A phenylalanine stood out on one helix of the target, a ubiquitin ligase from pithoviruses, in a hydrophobic patch bordered by aspartates and lysines. This ranked series of variants of a 63-residue helical minibinder addressed that patch.

Target sequence: MSLNIITADAVSFTLTQDEVKRIPLLAKMSEDCAGEVSEEIAVTVESGPLKNVLAWINKKEEDKFWPSYEKHDIFAILMASDYFDMDDLLKEGAKYVADFTKGMTVEQLREYYEKEDDFTDEERAEIERENKWMENL

Starting binder: MVSERFKKIVREVFVEIMKEGGFSEEEIKKFKEKFAKADALEFAQKLPSGGLNVVEYIKKFIN

Here is the predicted structure of the unmutated complex.
């Protein structure tokens, strides 16, 4: 059963049953209300972060979710995940922000892990592109 | 405002990263002690870009 939500900035969303199940706060509220779905549930999250939370829920495993966001958007997602009790999203985002390997070149990674020639040319290009992105955070 | 759960998760993530980064158990203990008194959101927001800079940030934080 879908769920109607109104955000802190007064934007209405209709979440699918699968989306609601993935958001512990909303799953509990839906269960406690015994199927009363005629009213919009007010949340203190803004529409932007909510859209990004929903994008994370609906992403495929191969999708590059975090690199598409600026630092401020990432922290808005982390705060929304905390509000919604989404431990996996919160942990994933915190790990992304803190992952020190993102700033390392291929040569630095080789030295750090004591591995040689583990990276293809495409992987090296990917790491360098990400390093440039991280420098502008 | 962030929850104690947020603070716990951030602490656990950084302890894991410190282990991967070769920090000693003594350094990890110092981190936990200092982090217990810190604002977890402020700590995370002040992180610099780049993995080597994050390692330096953590070293500075615990010393």
């Amino acid at each position: 059963m879908s769920l109607n939500i109104i955000t802190a900035d007064a934007v209405s969303f209709t979440l699918t049953q699968d989306e609601v199940k993935r958001i512990p706060l909303l799953a509990k509220m839906s269960e406690d209300c015994a199927g009363e779905v005629s009213e919009e549930i007010a949340v203190t999250v803004e529409s932007g972060p909510l859209k990004n939370v929903l994008a994370w829920i609906n992403k495929k495993e191969e999708d590059k979710f975090w690199p598409s966001y600026e630092k401020h958007d990432i922290f808005a997602i982390l705060m929304a995940s905390d509000y919604f009790d989404m431990d996996d999203l919160l942990k994933e985002g915190a790990k992304y922000v803190a992952d020190f390997t993102k700033g390392m070149t291929v040569e630095q990674l080789r030295e750090y892990y004591e591995k040689e020639d583990d990276f293809t040319d495409e992987e090296r290009a990917e790491i360098e592109r990400e390093n440039k992105w991280m420098e502008n955070l | 405002m962030v929850s104690e759960r947020f603070k716990k998760i951030v602490r656990e993530v950084f302890v894991e990263i410190m282990k991967e980064g070769g920090f000693s158990e003594e350094e990890i203990k110092k981190f936990k002690e200092k982090f217990a008194k810190a604002d977890a959101l402020e700590f995370a927001q002040k992180l610099p870009s780049g993995g080597l800079n994050v390692v330096e940030y953590i070293k500075k934080f615990i010393n």

All structures were computer models, and all binding effects were predicted from them rather than measured.

Initially, the binder's first helix laid Phe6, Ile9 and Val13 along a target surface that included Leu78, Leu90 and Ala94, with binder Ser3 and Arg5 engaging nearby aspartates. Its third helix covered target Phe75 and Met79. Each mutant was built on and compared with the best design so far, called the reference.

## Mutant 1

Changing glutamate 20 to tryptophan, glutamine 45 to methionine and valine 55 to tyrosine gave predicted binding on a par with the reference. The binder, however, adopted a different pose. Gln45 had touched target Phe75 and made a backbone hydrogen bond to Lys71, whereas Met45 made one to target Arg110. Tyr55 gave up valine's packing against target Phe100, and both new aromatic rings only grazed the surface, which may be why their bulk added nothing. The starting design remained the reference.

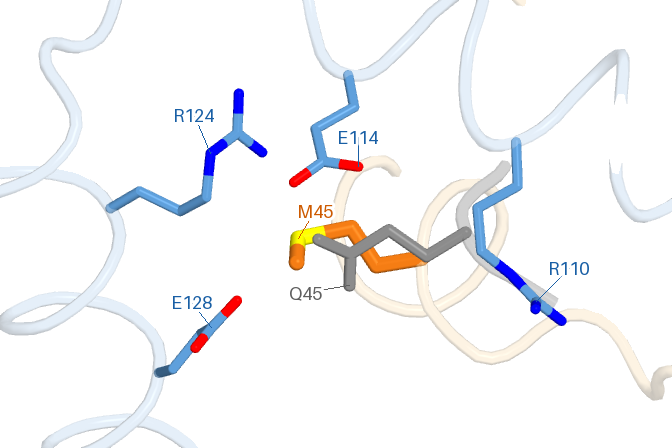
Glutamine 45 (gray) to methionine (orange), with the old binder overlaid on the new pose and target Arg110, Glu114, Arg124 and Glu128 in blue. Here and below, any dashes link polar atoms that lie close in one sampled model; some don't hold up in repeat predictions, and the text doesn't count them.

## Mutant 2

As far as predicted binding went, isoleucine 17 to tryptophan, glycine 21 to tyrosine and glutamine 45 to leucine were detrimental together. Ile17 had rested against target Ala98 and Phe100, and the Gly21 backbone had hydrogen-bonded to target Tyr112. The mutant could not be placed reliably. Two large rings may have crowded that end of the first helix, though the leucine could also have contributed.

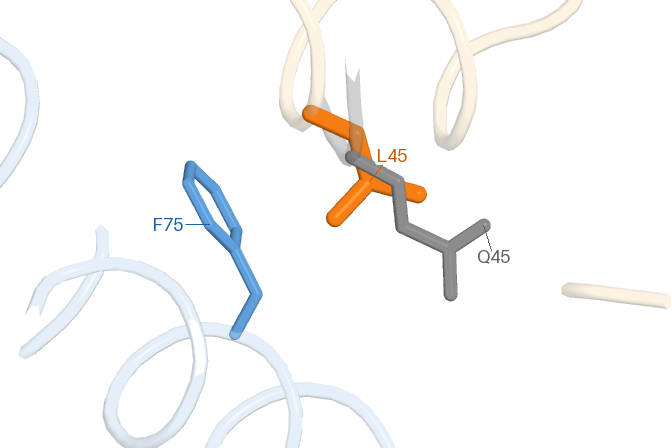
Glutamine 45 to leucine, beside target Phe75.

## Mutant 3

Set against the reference, the mutant with arginine 5 to asparagine, isoleucine 9 to asparagine and glutamine 45 to isoleucine was predicted to bind less well. Arg5 had formed salt bridges with target Asp85 and Asp87, while Ile9 lay against target Asp87, Leu90 and Lys91. No dependable pose emerged, but a short, neutral, polar asparagine would plausibly replace neither the charge nor the hydrophobic packing.

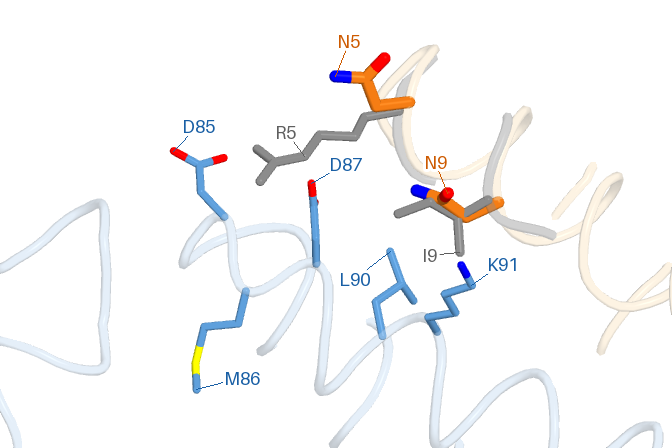
Arginine 5 and isoleucine 9 to asparagine, overlaid on the reference pose near target Asp85, Asp87, Leu90 and Lys91.

## Mutant 4

For leucine 47 to phenylalanine alone, the computed result was a loss in binding. Leu47, on the third helix, had contacted target Val97 and made a backbone hydrogen bond to Lys71. The mutant's position was uncertain. Since both side chains are hydrophobic, the likely problem was shape, with a rigid ring fitting poorly where a branched chain had sat.

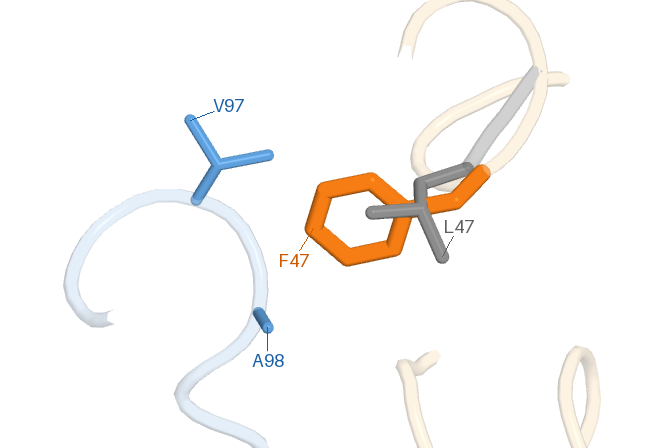
Leucine 47 to phenylalanine, overlaid on the reference pose near target Val97 and Ala98.

## Mutant 5

Arginine 5 to glutamate, glycine 50 to isoleucine and leucine 52 to proline jointly harmed predicted binding. No clear docking arrangement was found. Glutamate would put a negative charge beside target Asp85 and Asp87, arginine's former partners. In the binder's loop, Gly50 had made no lasting contact and Leu52 had touched target Met104, so replacing a flexible glycine and adding a proline might also have distorted that segment.

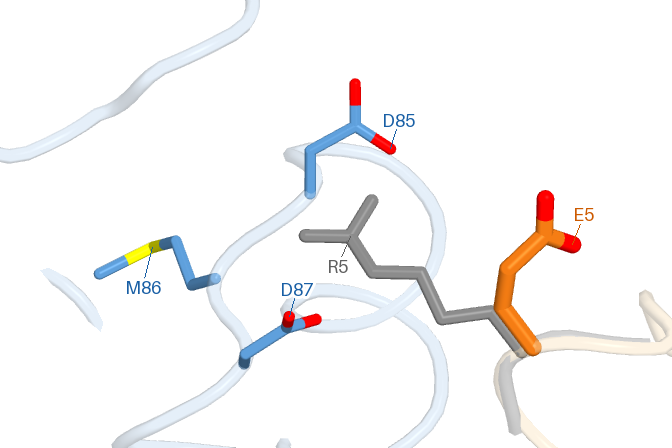
Arginine 5 to glutamate, overlaid on the reference pose near target Asp85, Met86 and Asp87.

## Mutant 6

With phenylalanine 6 to leucine, leucine 41 to valine and alanine 44 to leucine, modelled binding was inferior to the reference. Phe6 had nestled among target Leu78, Asp82 and Leu90, Leu41 against target Met79, and Ala44 against target Phe75. Shrinking the first two could have loosened the packing, but with three mutations and no trustworthy pose, their effects could not be separated.

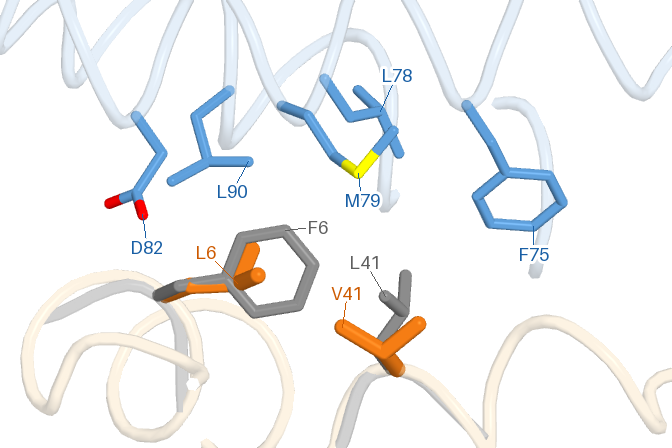
Phenylalanine 6 to leucine and leucine 41 to valine, overlaid on the reference pose near target Phe75, Leu78, Met79 and Leu90.

## Mutant 7

Combining serine 3 to asparagine, arginine 5 to histidine and isoleucine 17 to methionine produced a predicted loss in binding. Ser3 had hydrogen-bonded to target Asp82, close to the salt bridges of binder Arg5. The new contacts were unresolved. Histidine is shorter than arginine and mostly uncharged, so it probably served this acidic patch poorly, and asparagine may not have reproduced serine's bonding geometry.

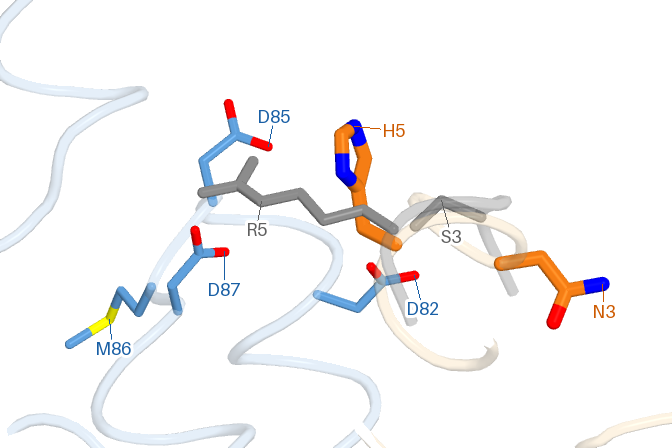
Serine 3 to asparagine and arginine 5 to histidine, overlaid on the reference pose near target Asp82, Asp85 and Asp87.

## Mutant 8

In terms of expected binding, glutamate 16 to arginine, isoleucine 17 to leucine and leucine 47 to phenylalanine were unfavorable. Glu16 had paired with target Lys95, an attraction that arginine would turn into repulsion. The complex had no convincing pose. Phe47 had already fared badly alone, however, so this result said little about the other two mutations.

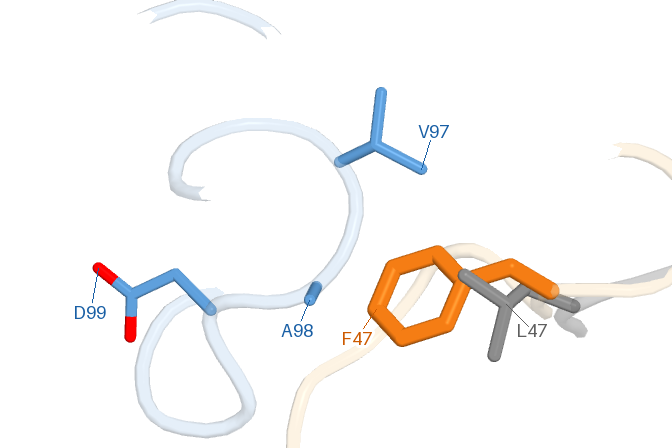
Leucine 47 to phenylalanine, overlaid on the reference pose near target Val97, Ala98 and Asp99.

## Mutant 9

Compared with the reference, phenylalanine 6 to asparagine, isoleucine 17 to tyrosine and valine 55 to tyrosine gave weaker predicted binding. Asparagine removed the ring that had covered target Leu78 and Leu90, and the tyrosines replaced two compact side chains that had met target Phe100. Lost packing and crowding were both plausible, although the mutant's placement was too uncertain to confirm either.

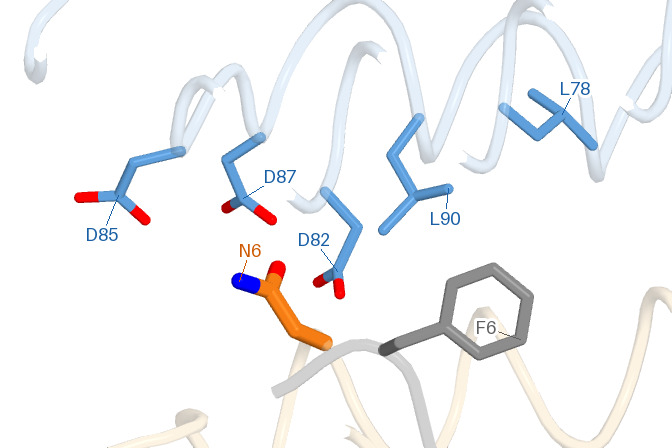
Phenylalanine 6 to asparagine, among target Leu78, Asp82, Asp85, Asp87 and Leu90.

## Mutant 10

The single mutation glutamate 20 to phenylalanine resulted in a drop in computed binding. Glu20 had only brushed target Phe100. An aromatic neighbor might have seemed a good match for that ring, yet the mutant found no well-defined pose. The contacts did not explain this loss, and the starting design was still the reference.

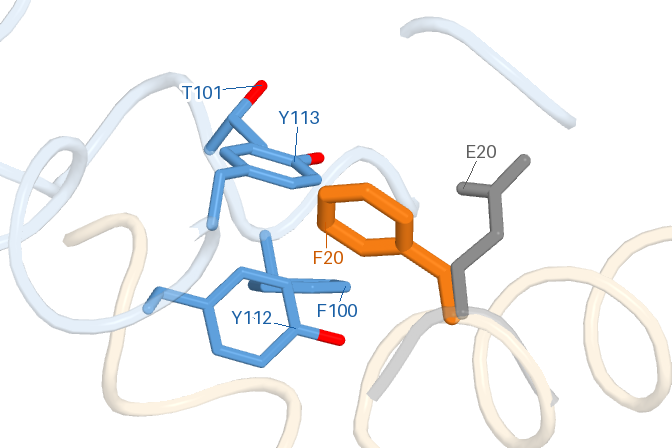
Glutamate 20 to phenylalanine, overlaid on the reference pose near target Phe100, Tyr112 and Tyr113.

## Mutant 11

For predicted binding, alanine 44 to leucine alone was highly beneficial. Leu44 lay against target Phe75, as alanine had, and binder Val13 gained a contact with target Lys91. The partner at position 44 was unchanged, so the large gain presumably came from covering the ring more fully with a longer hydrophobic side chain that also suits a helix.

The same mutation had been present in mutant 6, suggesting that the changes at binder positions 6 and 41, singly or together, had masked its value. Leu44 was carried forward in the new reference.

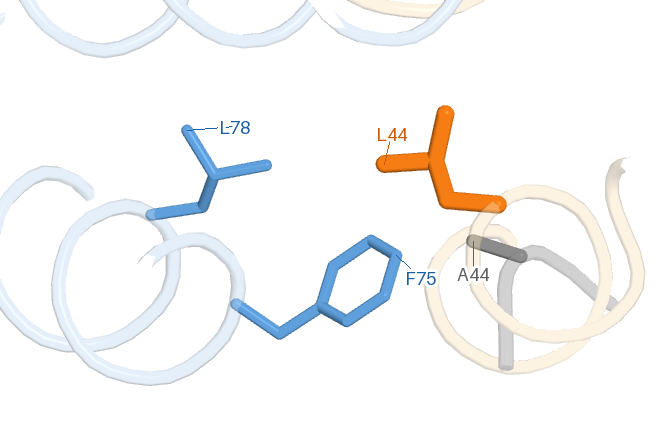
Alanine 44 to leucine, beside target Phe75 and Leu78.

## Mutant 12

Set against the new reference, glutamate 26 to lysine was essentially indistinguishable in modelled binding. Neither residue at this second-helix position kept up any contact with the target, which probably explained why a full charge reversal was tolerated. The mutation was not retained.

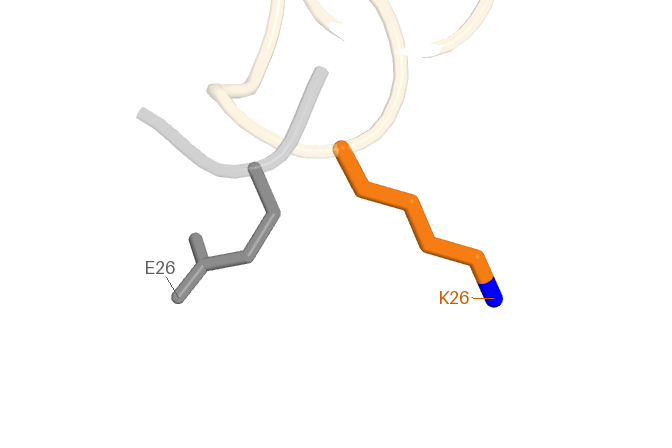
Glutamate 26 to lysine, with no target residue close enough to draw.

## Mutant 13

Changing arginine 5 to tryptophan brought a large loss in predicted binding. In the reference, Arg5 had both leaned on target Asp87 and formed a salt bridge with it, whereas the mutant could not be docked with confidence. A bulky, uncharged ring probably suited the acidic patch badly. This isolated a position that mutants 3, 5 and 7 had changed only alongside others, and all four results fit a need for a long, positive side chain.

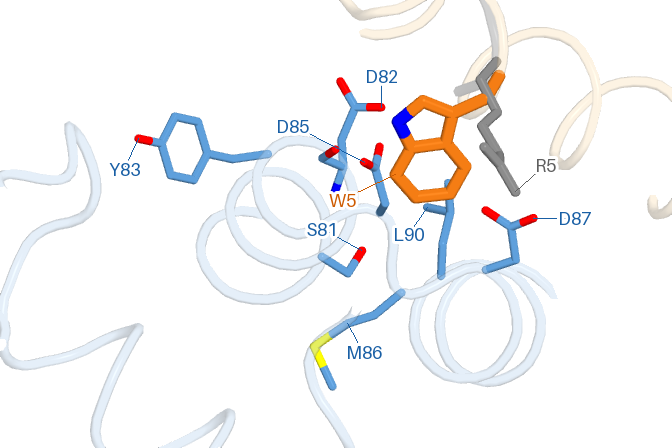
Arginine 5 to tryptophan, overlaid on the reference pose near target Asp82, Asp85 and Asp87.

## Mutant 14

Valine 13 to phenylalanine, leucine 44 to valine and leucine 52 to tryptophan were strongly detrimental to computed binding. Val13 had fitted against target Lys91, Ala94 and Lys95, where a ring may have lacked room. Valine at 44 would reach less far over target Phe75 and favors helices less than leucine, while tryptophan added bulk where Leu52 had met target Met104. Without a reliable pose, none could be singled out.

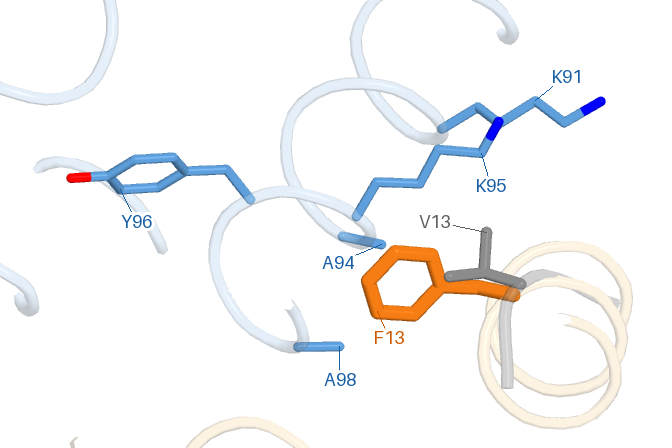
Valine 13 to phenylalanine, overlaid on the reference pose near target Lys91, Ala94 and Lys95.

## Mutant 15

The mutant with methionine 1 to proline, glycine 21 to glutamate and proline 48 to alanine was superior to the reference in predicted binding. Gly21 had only skimmed target Phe100 and Glu116, but Glu21 formed a salt bridge with target Lys102. Pro48 had lacked a stable contact, whereas Ala48 touched target Phe75 and made backbone hydrogen bonds to Lys71 and Tyr113. Removing proline may have let the third helix settle differently. Position 1 had no consistent partner before or after.

The pose also shifted. Binder Val2, Leu41 and Leu47 gained contacts with target Met79, Phe75 and Ala98, respectively, while binder Ile17 lost its packing and Gln45 its backbone hydrogen bond. No single mutation could take the credit, and all three were carried forward.

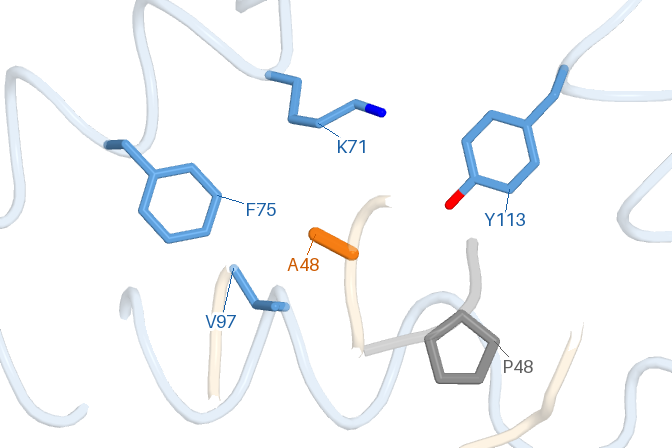
Proline 48 to alanine, with the old binder overlaid on the new pose near target Lys71, Phe75, Val97 and Tyr113.

## Mutant 16

For glutamate 20 to aspartate, leucine 52 to isoleucine and lysine 60 to valine, the binding prediction was parity with the updated reference. The shorter Asp20 lost a salt bridge to target Lys95, and Val60 lost lysine's contacts with target Met134 and Leu137. Position 52 traded packing against target Met134 for a backbone hydrogen bond to Thr101. Binder Ala48 and Asn53 also shed contacts. These interactions may have been dispensable or offset by the new bond, and the reference was unchanged.

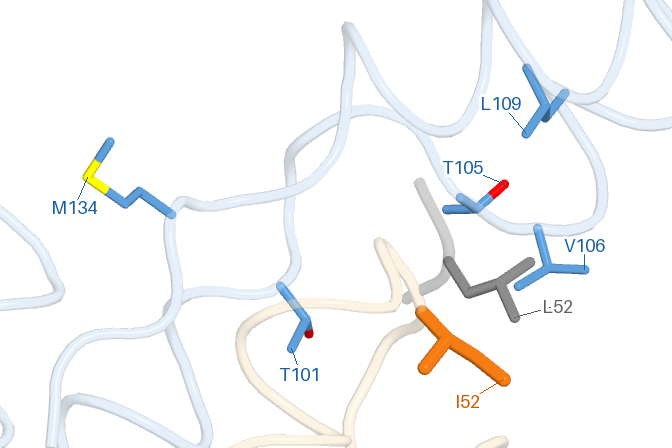
Leucine 52 to isoleucine, near target Thr101, Val106, Leu109 and Met134.

## Mutant 17

As far as predicted binding went, proline 1 to methionine, glutamate 26 to lysine and glutamine 45 to methionine were neutral. Met1 made only glancing contact with target Asp82, and position 26 again had no steady partner. Met45 kept the contact with target Phe75 and added Ile127, without evident benefit. The result hinted that Pro1 had mattered little in mutant 15. None of these mutations was kept.

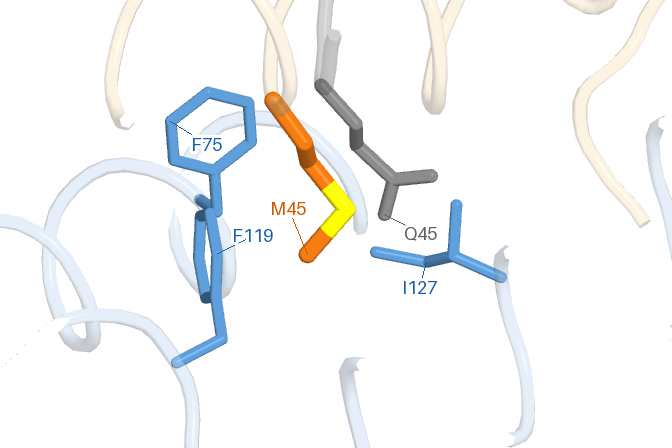
Glutamine 45 to methionine, near target Phe75, Phe119 and Ile127.

## What the predictions favored

Mutant 15 was the best design overall, with a confidently modelled interface and far better predicted binding than the start. It carried alanine 44 to leucine, methionine 1 to proline, glycine 21 to glutamate and proline 48 to alanine.

Final binder: PVSERFKKIVREVFVEIMKEEGFSEEEIKKFKEKFAKADALEFLQKLASGGLNVVEYIKKFIN

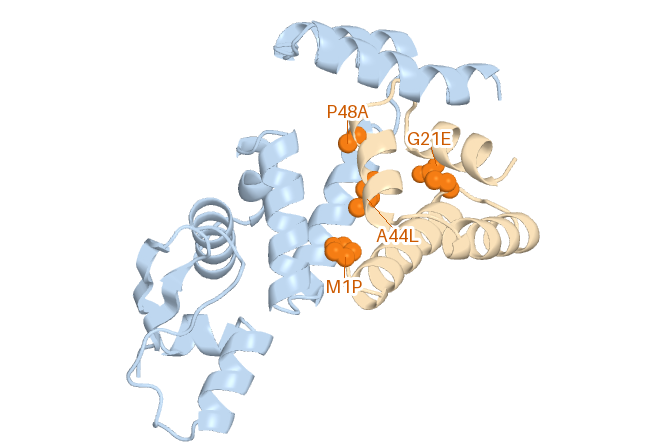
The final complex, with the target pale blue, the binder pale orange and side chains differing from the start as orange spheres.

The predictions favored hydrophobic cover for target Phe75, most clearly from leucine at binder position 44, with Leu41, Gln45 and Ala48 around it. At the target's acidic patch they favored binder Arg5, with Ser3 hydrogen-bonding nearby. Binder Phe6, Ile9 and Val13 supplied a hydrophobic ridge, and Glu21 an acidic partner for target Lys102, although these positions, like Ser3, were only changed in combinations.

The predictions argued against replacing binder Arg5, or putting phenylalanine at positions 20 or 47. More tentatively, they disfavored shrinking Phe6, making the ridge polar, or adding aromatic bulk at positions 13 and 17. Extra hydrophobic size was predicted to pay off where a small side chain faced target Phe75, but it was no general recipe for this surface.